Designing a minibinder against a Telluria response regulator

A lone tryptophan, set in a loop beside a helix bearing leucines and arginines, marks the binding site on our target, a response regulator (or one domain of it) from the Telluria group.

Target sequence: MSTHILILDDDPDVATAARLLLRRRHEQVVTLCDPAALPALLAQGPDAVPDVVLLDLNFTPGFIDGAEGLALLDLLLAQTSPPAVIAMTAYADVPLAVAALQRGAGDFITKPWDNARLVAAVDQALARRAARRTR

Our binder has 63 residues and faces the site with two helices.

Starting sequence: SPLSRREFVDRLYENLEELMEAFAEDEERGEYGVLTPEDFEELREFARRVERKRRRVYEEENQ

Folding the sequences together gives this model.
Amino acid sequence: MSTHILILDDDPDVATAARLLLRRRHEQVVTLCDPAALPALLAQGPDAVPDVVLLDLNFTPGFIDGAEGLALLDLLLAQTSPPAVIAMTAYADVPLAVAALQRGAGDFITKPWDNARLVAAVDQALARRAARRTR
Amino acid sequence: SPLSRREFVDRLYENLEELMEAFAEDEERGEYGVLTPEDFEELREFARRVERKRRRVYEEENQ
Repeated sequence: MSTHILILDDDPDVATAARLLLRRRHEQVVTLCDPAALPALLAQGPDAVPDVVLLDLNFTPGFIDGAEGLALLDLLLAQTSPPAVIAMTAYADVPLAVAALQRGAGDFITKPWDNARLVAAVDQALARRAARRTR
Repeated sequence: SPLSRREFVDRLYENLEELMEAFAEDEERGEYGVLTPEDFEELREFARRVERKRRRVYEEENQ
């Protein structure tokens, strides 16, 4: 199996747009709309852990600080072989993007994105992750 | 603050147009890579959905 990409976003149009874009280049691109399903997915074993996660930080309406998204980020980065995480945020949510980067996200993308920028971010995330693993 | 509904759907539509063009080029060249017939079907269904959404948003904001 080649690269495994997970898209964690509850907006089906956003998730579909990202999936189809990345499917042109990557064999395994999976979407997950329910953040509560992430722990069970990770518990399936190390082969179930993605190489890259596109993580929406704004899952819960009425929460202004993205606490659920940041908790999911912490969970992903706690894995033995953690994925590279690209945070996805509303374009006006710069403080949340900064918080994600400070916690260890490798990059961030505003929604909606520039397609070339998203493809490049995924490619860069994969390259950085591969470099870490060979050390 | 977040983008307006119109700005959001316009950007989504631009992304869709670029994607449709890229898929069409892959199909014409026979360079499918990892793409499946299901991906093309999903793209067509998604395109119809986004077009309807964009039209609705424009009609609602112009009333």

All structures and effects on binding here are computed, not measured. Each round mutates the current lead, the best design so far. Residues belong to the binder unless marked as the target's.

Round 1. Problem: What does E18R do to the predicted interaction with the target? Solution: Nothing notable; the interaction holds. Glu18, in the first helix, hydrogen-bonds to target Asn115, whereas arginine only grazes it. That bond appears dispensable, but with nothing gained we keep the starting design.

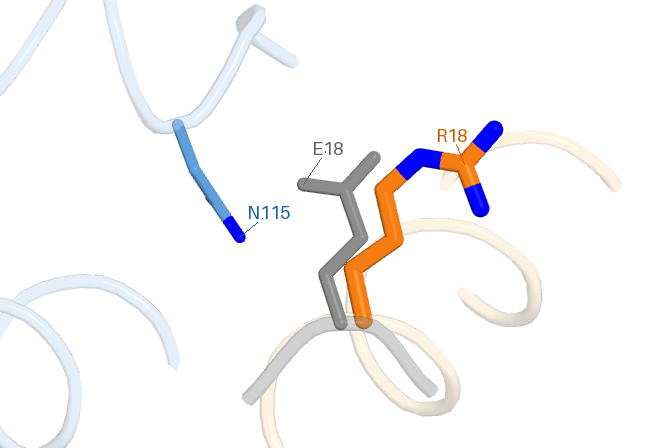
E18R beside target Asn115, with the old side chain in gray, the new in orange and the target in blue. Dashes in these pictures mark polar contacts in a single prediction; the text goes by what most predictions agree on, which may be fewer bonds.

Round 2. Problem: In the computational model, does L19I tighten or loosen the complex? Solution: It tightens the complex. Leu19, in the first helix, rests against target Leu20 and Leu21, while isoleucine keeps only the latter contact. The contacts alone do not explain the gain, though branching nearer the backbone may give a better fit. L19I joins the current lead.

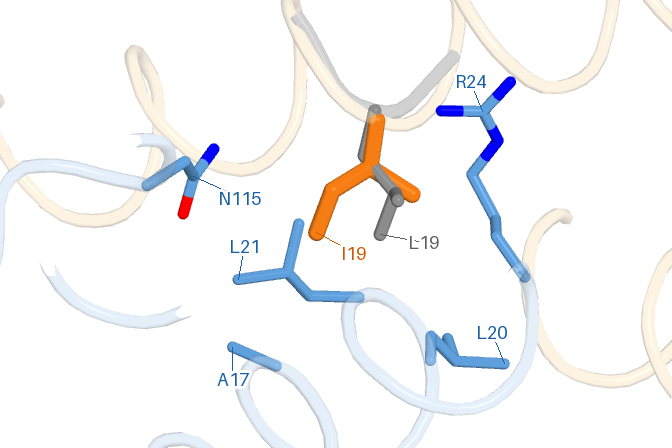
L19I among target Ala17, Leu20 and Leu21.

Round 3. Problem: Might the variant with E18T, T36Y and E42H be expected to bind more poorly? Solution: Yes, much poorer binding is expected. In the current lead, Glu18 hydrogen-bonds to target Asn115, loop residue Thr36 skims target Arg23, and Glu42 in the second helix forms a salt bridge with target Arg19 while touching target Leu20. The variant cannot be placed reliably, so its contacts are unknown. Removing the acid at 42 is one possible cause. We keep none of the three.

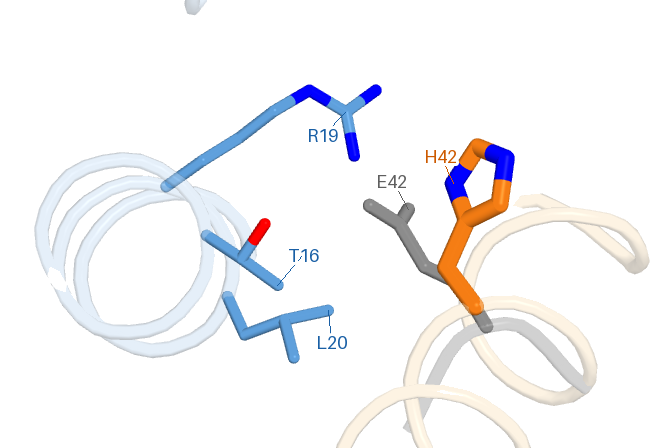
E42H with target Thr16, Arg19 and Leu20.

Round 4. Problem: Is predicted binding enhanced by A22E? Solution: No, it is diminished. Ala22, in the first helix, lies against target Arg24. Glutamate does too, but forms no salt bridge, and the contacts offer no clear reason for the loss. Alanine stays.

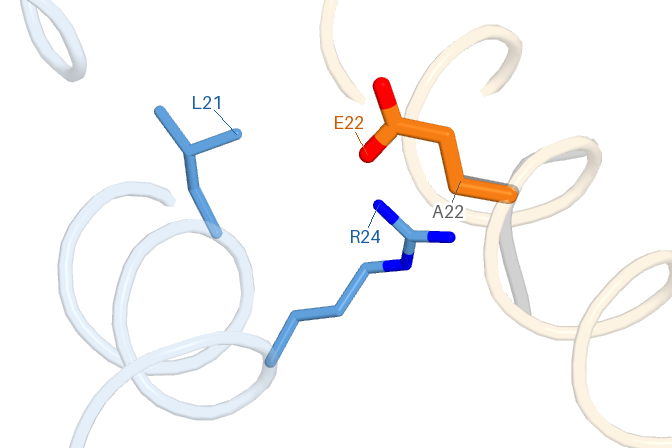
A22E beside target Leu21 and Arg24.

Round 5. Problem: What does I19V do to the modelled interaction? Solution: It loosens it greatly. Ile19 touches target Leu21, and valine touches both that residue and target Leu20. Being a carbon smaller, valine may fill the space less well despite reaching more neighbours. We retain isoleucine.

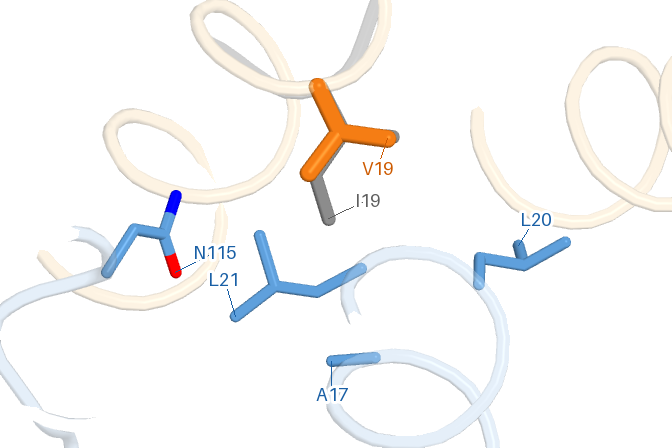
I19V among target Ala17, Leu20 and Leu21.

Round 6. Problem: Does N15W tighten or loosen the computed complex? Solution: It loosens it. Asn15, in the first helix, hydrogen-bonds to the backbone of target Trp113 and holds target Asn115 through packing and a backbone hydrogen bond. Tryptophan keeps the first bond and spreads over target Ala17, Pro112 and Trp113, but gives up target Asn115. Ile19 also shifts from target Leu21 to target Leu20, suggesting that the bulky ring nudges the helix. The current lead stands.

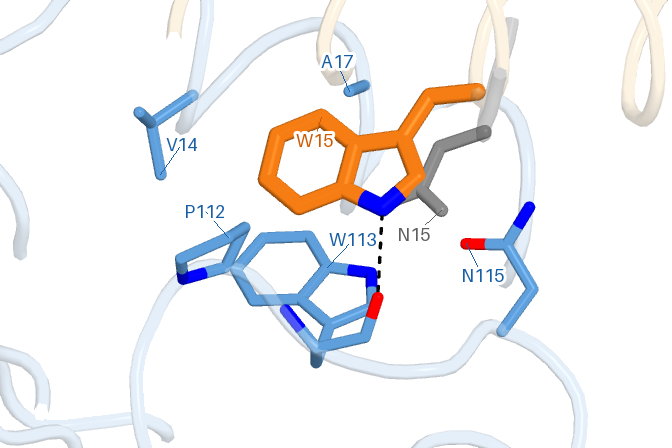
N15W with target Ala17, Pro112, Trp113 and Asn115.

Round 7. Problem: Might L43K be expected to weaken binding? Solution: Yes, far weaker binding is expected. Leu43, in the second helix, presses on target Leu20, and so does lysine. The likely cost is placing a charge against a nonpolar surface, and leucine stays.

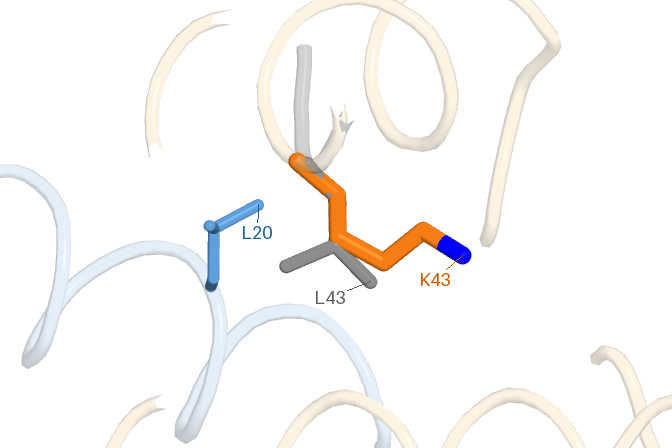
L43K beside target Leu20.

Round 8. Problem: Do S1E, D26E and F46Y together enhance predicted binding? Solution: No, they diminish it. The N-terminal residue still only brushes target Tyr91, and position 26 in the first helix keeps its salt bridge to target Arg24. In the second helix, Tyr46 covers target Asp13, Thr16, Ala17 and Leu20 as phenylalanine does, adding a hydrogen bond to the backbone of target Asp13. Elsewhere, Phe8 loses contact with target Val14. We cannot single out a cause, and all three are dropped.

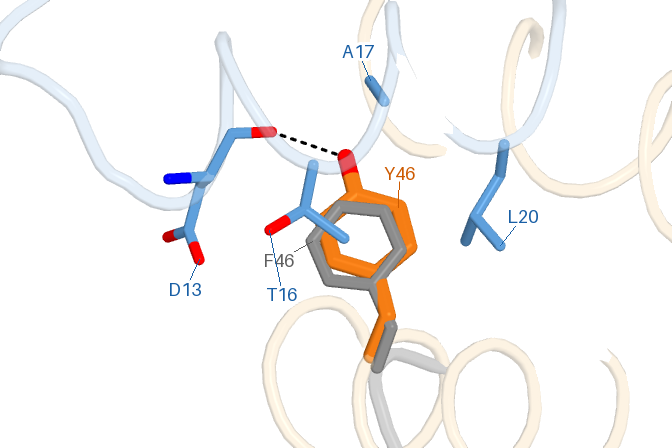
F46Y with target Asp13, Thr16, Ala17 and Leu20.

Round 9. Problem: What does N15V do to the predicted interaction? Solution: It tightens it. Valine trades asparagine's hydrogen bond to target Trp113 for packing against that residue, and preserves the backbone hydrogen bond to target Asn115. A compact nonpolar group seems to suit this spot better than a polar amide or a large ring. N15V is carried forward.

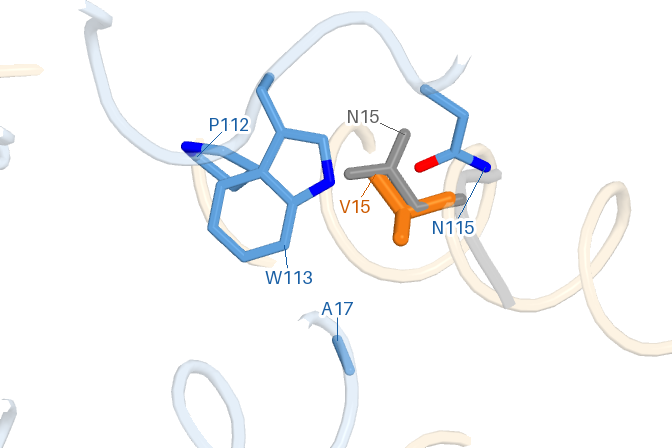
N15V with target Pro112, Trp113 and Asn115.

Round 10. Problem: In the model, do P2I, R11I and E42H tighten or loosen the complex? Solution: They loosen it severely. Near the N-terminus, Pro2 leans on target Tyr91, while Ile2 finds no lasting partner. Position 11, in the first helix, meets target Pro112 either way. His42 gives up glutamate's salt bridge to target Arg19 and its packing against target Thr16 and Leu20. Suspicion again falls on E42H, though it is not isolated, and the set is discarded.

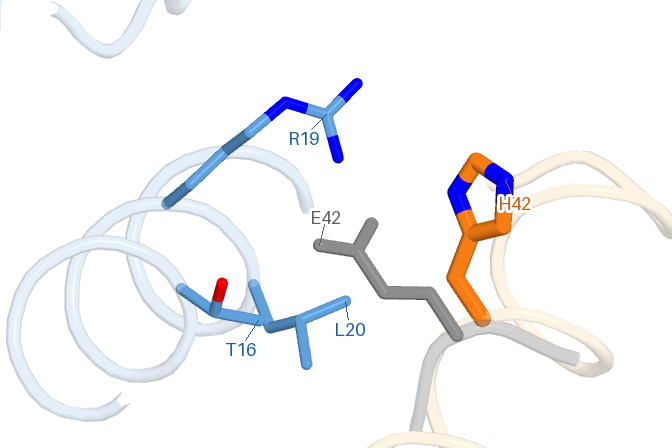
E42H beside target Thr16, Arg19 and Leu20.

Round 11. Problem: Might the variant with V15M, G33E and V34G be expected to bind more poorly? Solution: Yes, poorer binding is expected. Met15 keeps valine's contacts and adds packing with target Pro112 and Asn115, and Leu3 also reaches target Pro112. In the loop between the helices, neither Gly33 nor Glu33 has a stable partner. Gly34 retains the backbone hydrogen bond to target Arg23 but loses valine's packing against target Arg23, His26 and Glu27. That loss, or a floppier loop, may outweigh the new contacts. The current lead is unchanged.

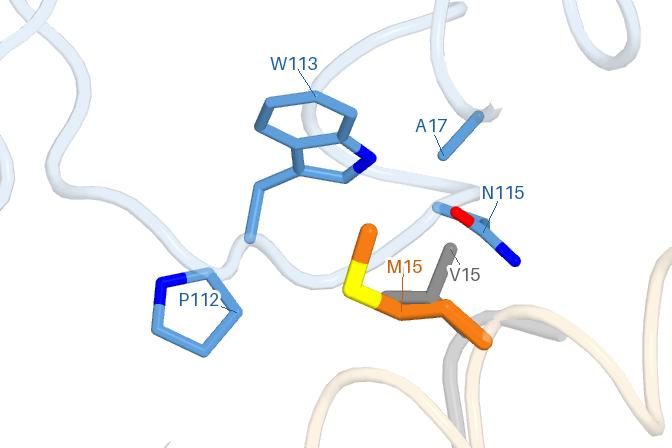
V15M with target Pro112, Trp113 and Asn115.

Round 12. Problem: Is computed binding enhanced by D26A? Solution: No, it is essentially unaltered. The salt bridge from Asp26 to target Arg24 disappears, as does the packing of Val34 against target Arg23 and His26. Water competes for charged groups, which may be why this bridge seems worth little. Asp26 stays in the current lead.

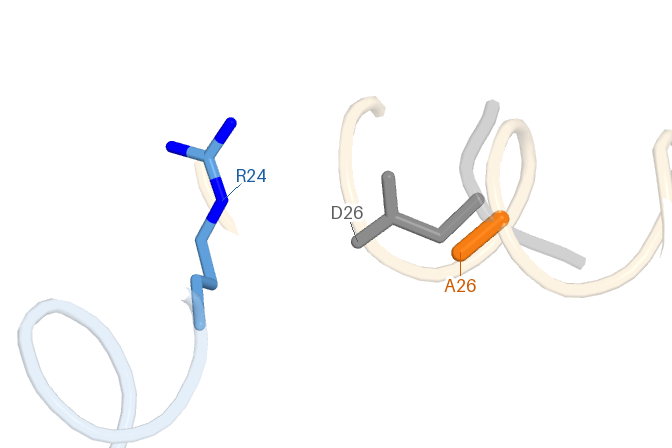
D26A beside target Arg24.

Round 13. Problem: What do I19M, A22E and E42Q do to the modelled interaction? Solution: They loosen it greatly. Met19 adds target Leu20 to isoleucine's contacts with target Ala17 and Leu21, and Glu22 gains a salt bridge to target Arg24. Gln42, however, reduces the salt bridge with target Arg19 to a hydrogen bond and leaves target Thr16 and Leu20. Either the shape at 19 or the lost charge at 42 could be responsible. None is kept.

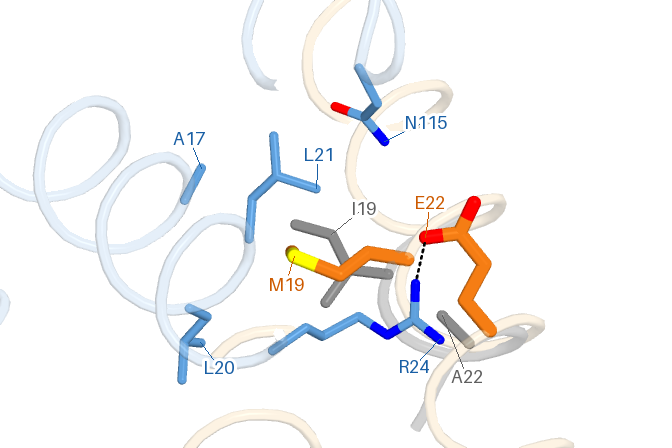
I19M and A22E with target Ala17, Leu20, Leu21 and Arg24.

Round 14. Problem: Do E18D, D26E and V34G tighten or loosen the computed complex? Solution: They loosen it severely. The shorter Asp18 loses the hydrogen bond to target Asn115, while Glu26 maintains the bridge to target Arg24. Gly34 again keeps its backbone bond but sheds the packing against target Arg23, His26 and Glu27. With round 11, this suggests that the Val34 side chain matters, without proving it. We keep the current lead.

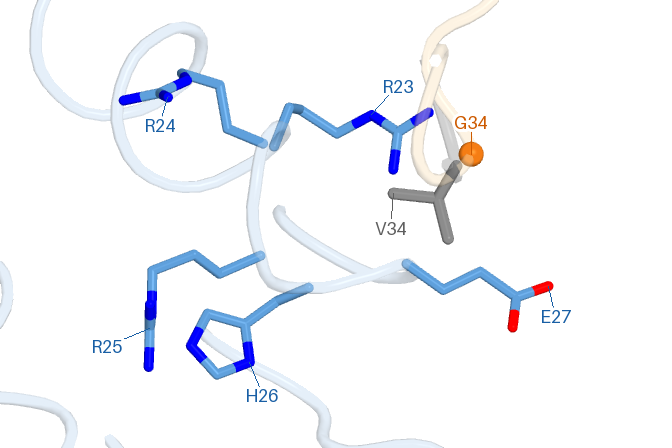
V34G with target Arg23, Arg24, His26 and Glu27.

Round 15. Problem: Might A22E, now alongside Val15, be expected to weaken binding? Solution: No; predicted binding is similar. Like alanine, glutamate rests against target Arg24, while Val34 loses its packing with target Arg23. The contacts do not explain the difference from round 4, but in neither setting does the mutation help, and Ala22 stays.

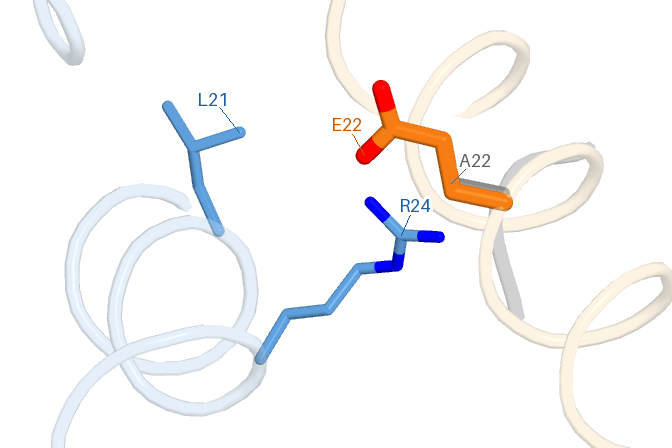
A22E with target Leu21 and Arg24.

Round 16. Problem: Is predicted binding enhanced by E18G, F23Y and D26A together? Solution: Yes, it is enhanced. In the first helix, Tyr23 preserves phenylalanine's packing against target Leu20 and Arg24 and adds a hydrogen bond to that leucine's backbone. Gly18 forfeits the hydrogen bond to target Asn115, and Ala26 the bridge to target Arg24. Elsewhere, Arg11 gains contact with target Tyr91, and Ile19 with target Leu20. Tyrosine's hydroxyl is a tempting explanation, since D26A alone changes little, but we cannot separate it from its companions. All three enter the current lead.

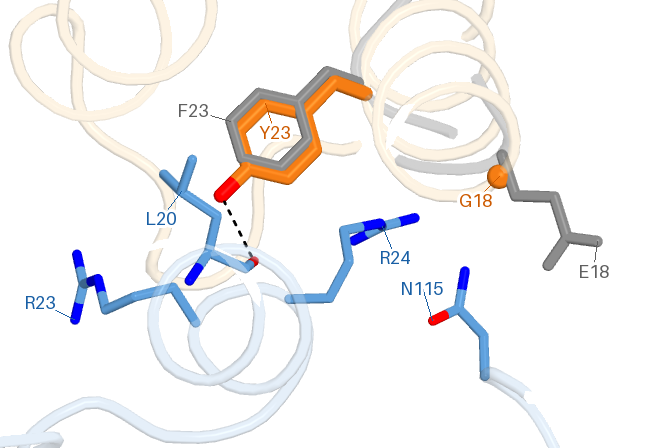
F23Y and E18G with target Leu20, Arg23, Arg24 and Asn115.

Round 17. Problem: What does I19Y do to the predicted interaction? Solution: It loosens it greatly. Ile19 nestles among target Ala17, Leu20 and Leu21. The tyrosine variant yields no trustworthy arrangement, so we can only infer that its large, polar-tipped ring does not fit. Isoleucine stays.

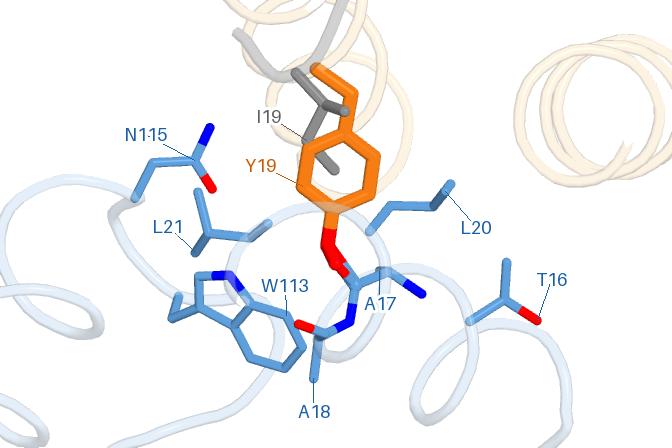
I19Y among target Ala17, Leu20, Leu21 and Trp113.

The best design is therefore that of round 16, carrying N15V, E18G, L19I, F23Y and D26A. Its interface is modelled with confidence, and it is predicted to bind far better than the starting design.

Final sequence: SPLSRREFVDRLYEVLEGIMEAYAEAEERGEYGVLTPEDFEELREFARRVERKRRRVYEEENQ

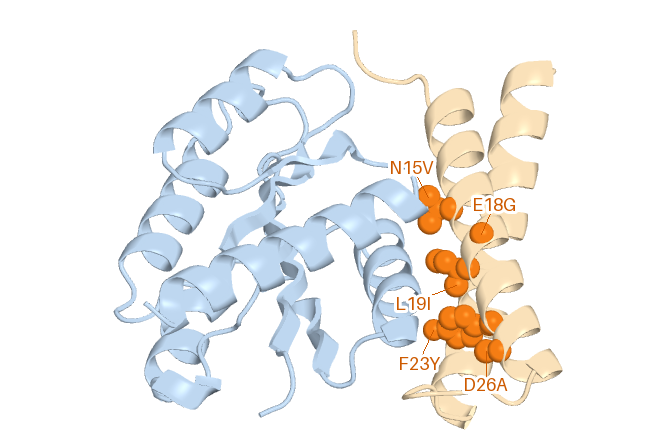
The final complex, with the target in pale blue, the binder in pale orange and the side chains that differ from the start as orange spheres.

What, then, does this target want? The predictions favor closely fitted nonpolar side chains around target Ala17, Leu20, Leu21 and Trp113. Single mutations give the clearest evidence: isoleucine at 19 over leucine, valine or tyrosine; valine at 15 over asparagine or tryptophan; and leucine at 43 over lysine. The rings of Tyr23 and Phe46 also flank target Leu20, though they are varied only in combinations.

Around this core, the predictions favor keeping Glu42 opposite target Arg19 and Val34 against target Arg23, His26 and Glu27, again on evidence from combined mutations. Asp39 pairs with target Arg19 and Arg23, and Arg49 and Lys53 with target Asp13, but these bridges go untested. The polar contacts at 18 and 26 appear expendable, and alanine suffices at 22. Above all, the predictions favor avoiding large rings at 15 and 19, an undersized side chain at 19, and a lysine at 43 against target Leu20.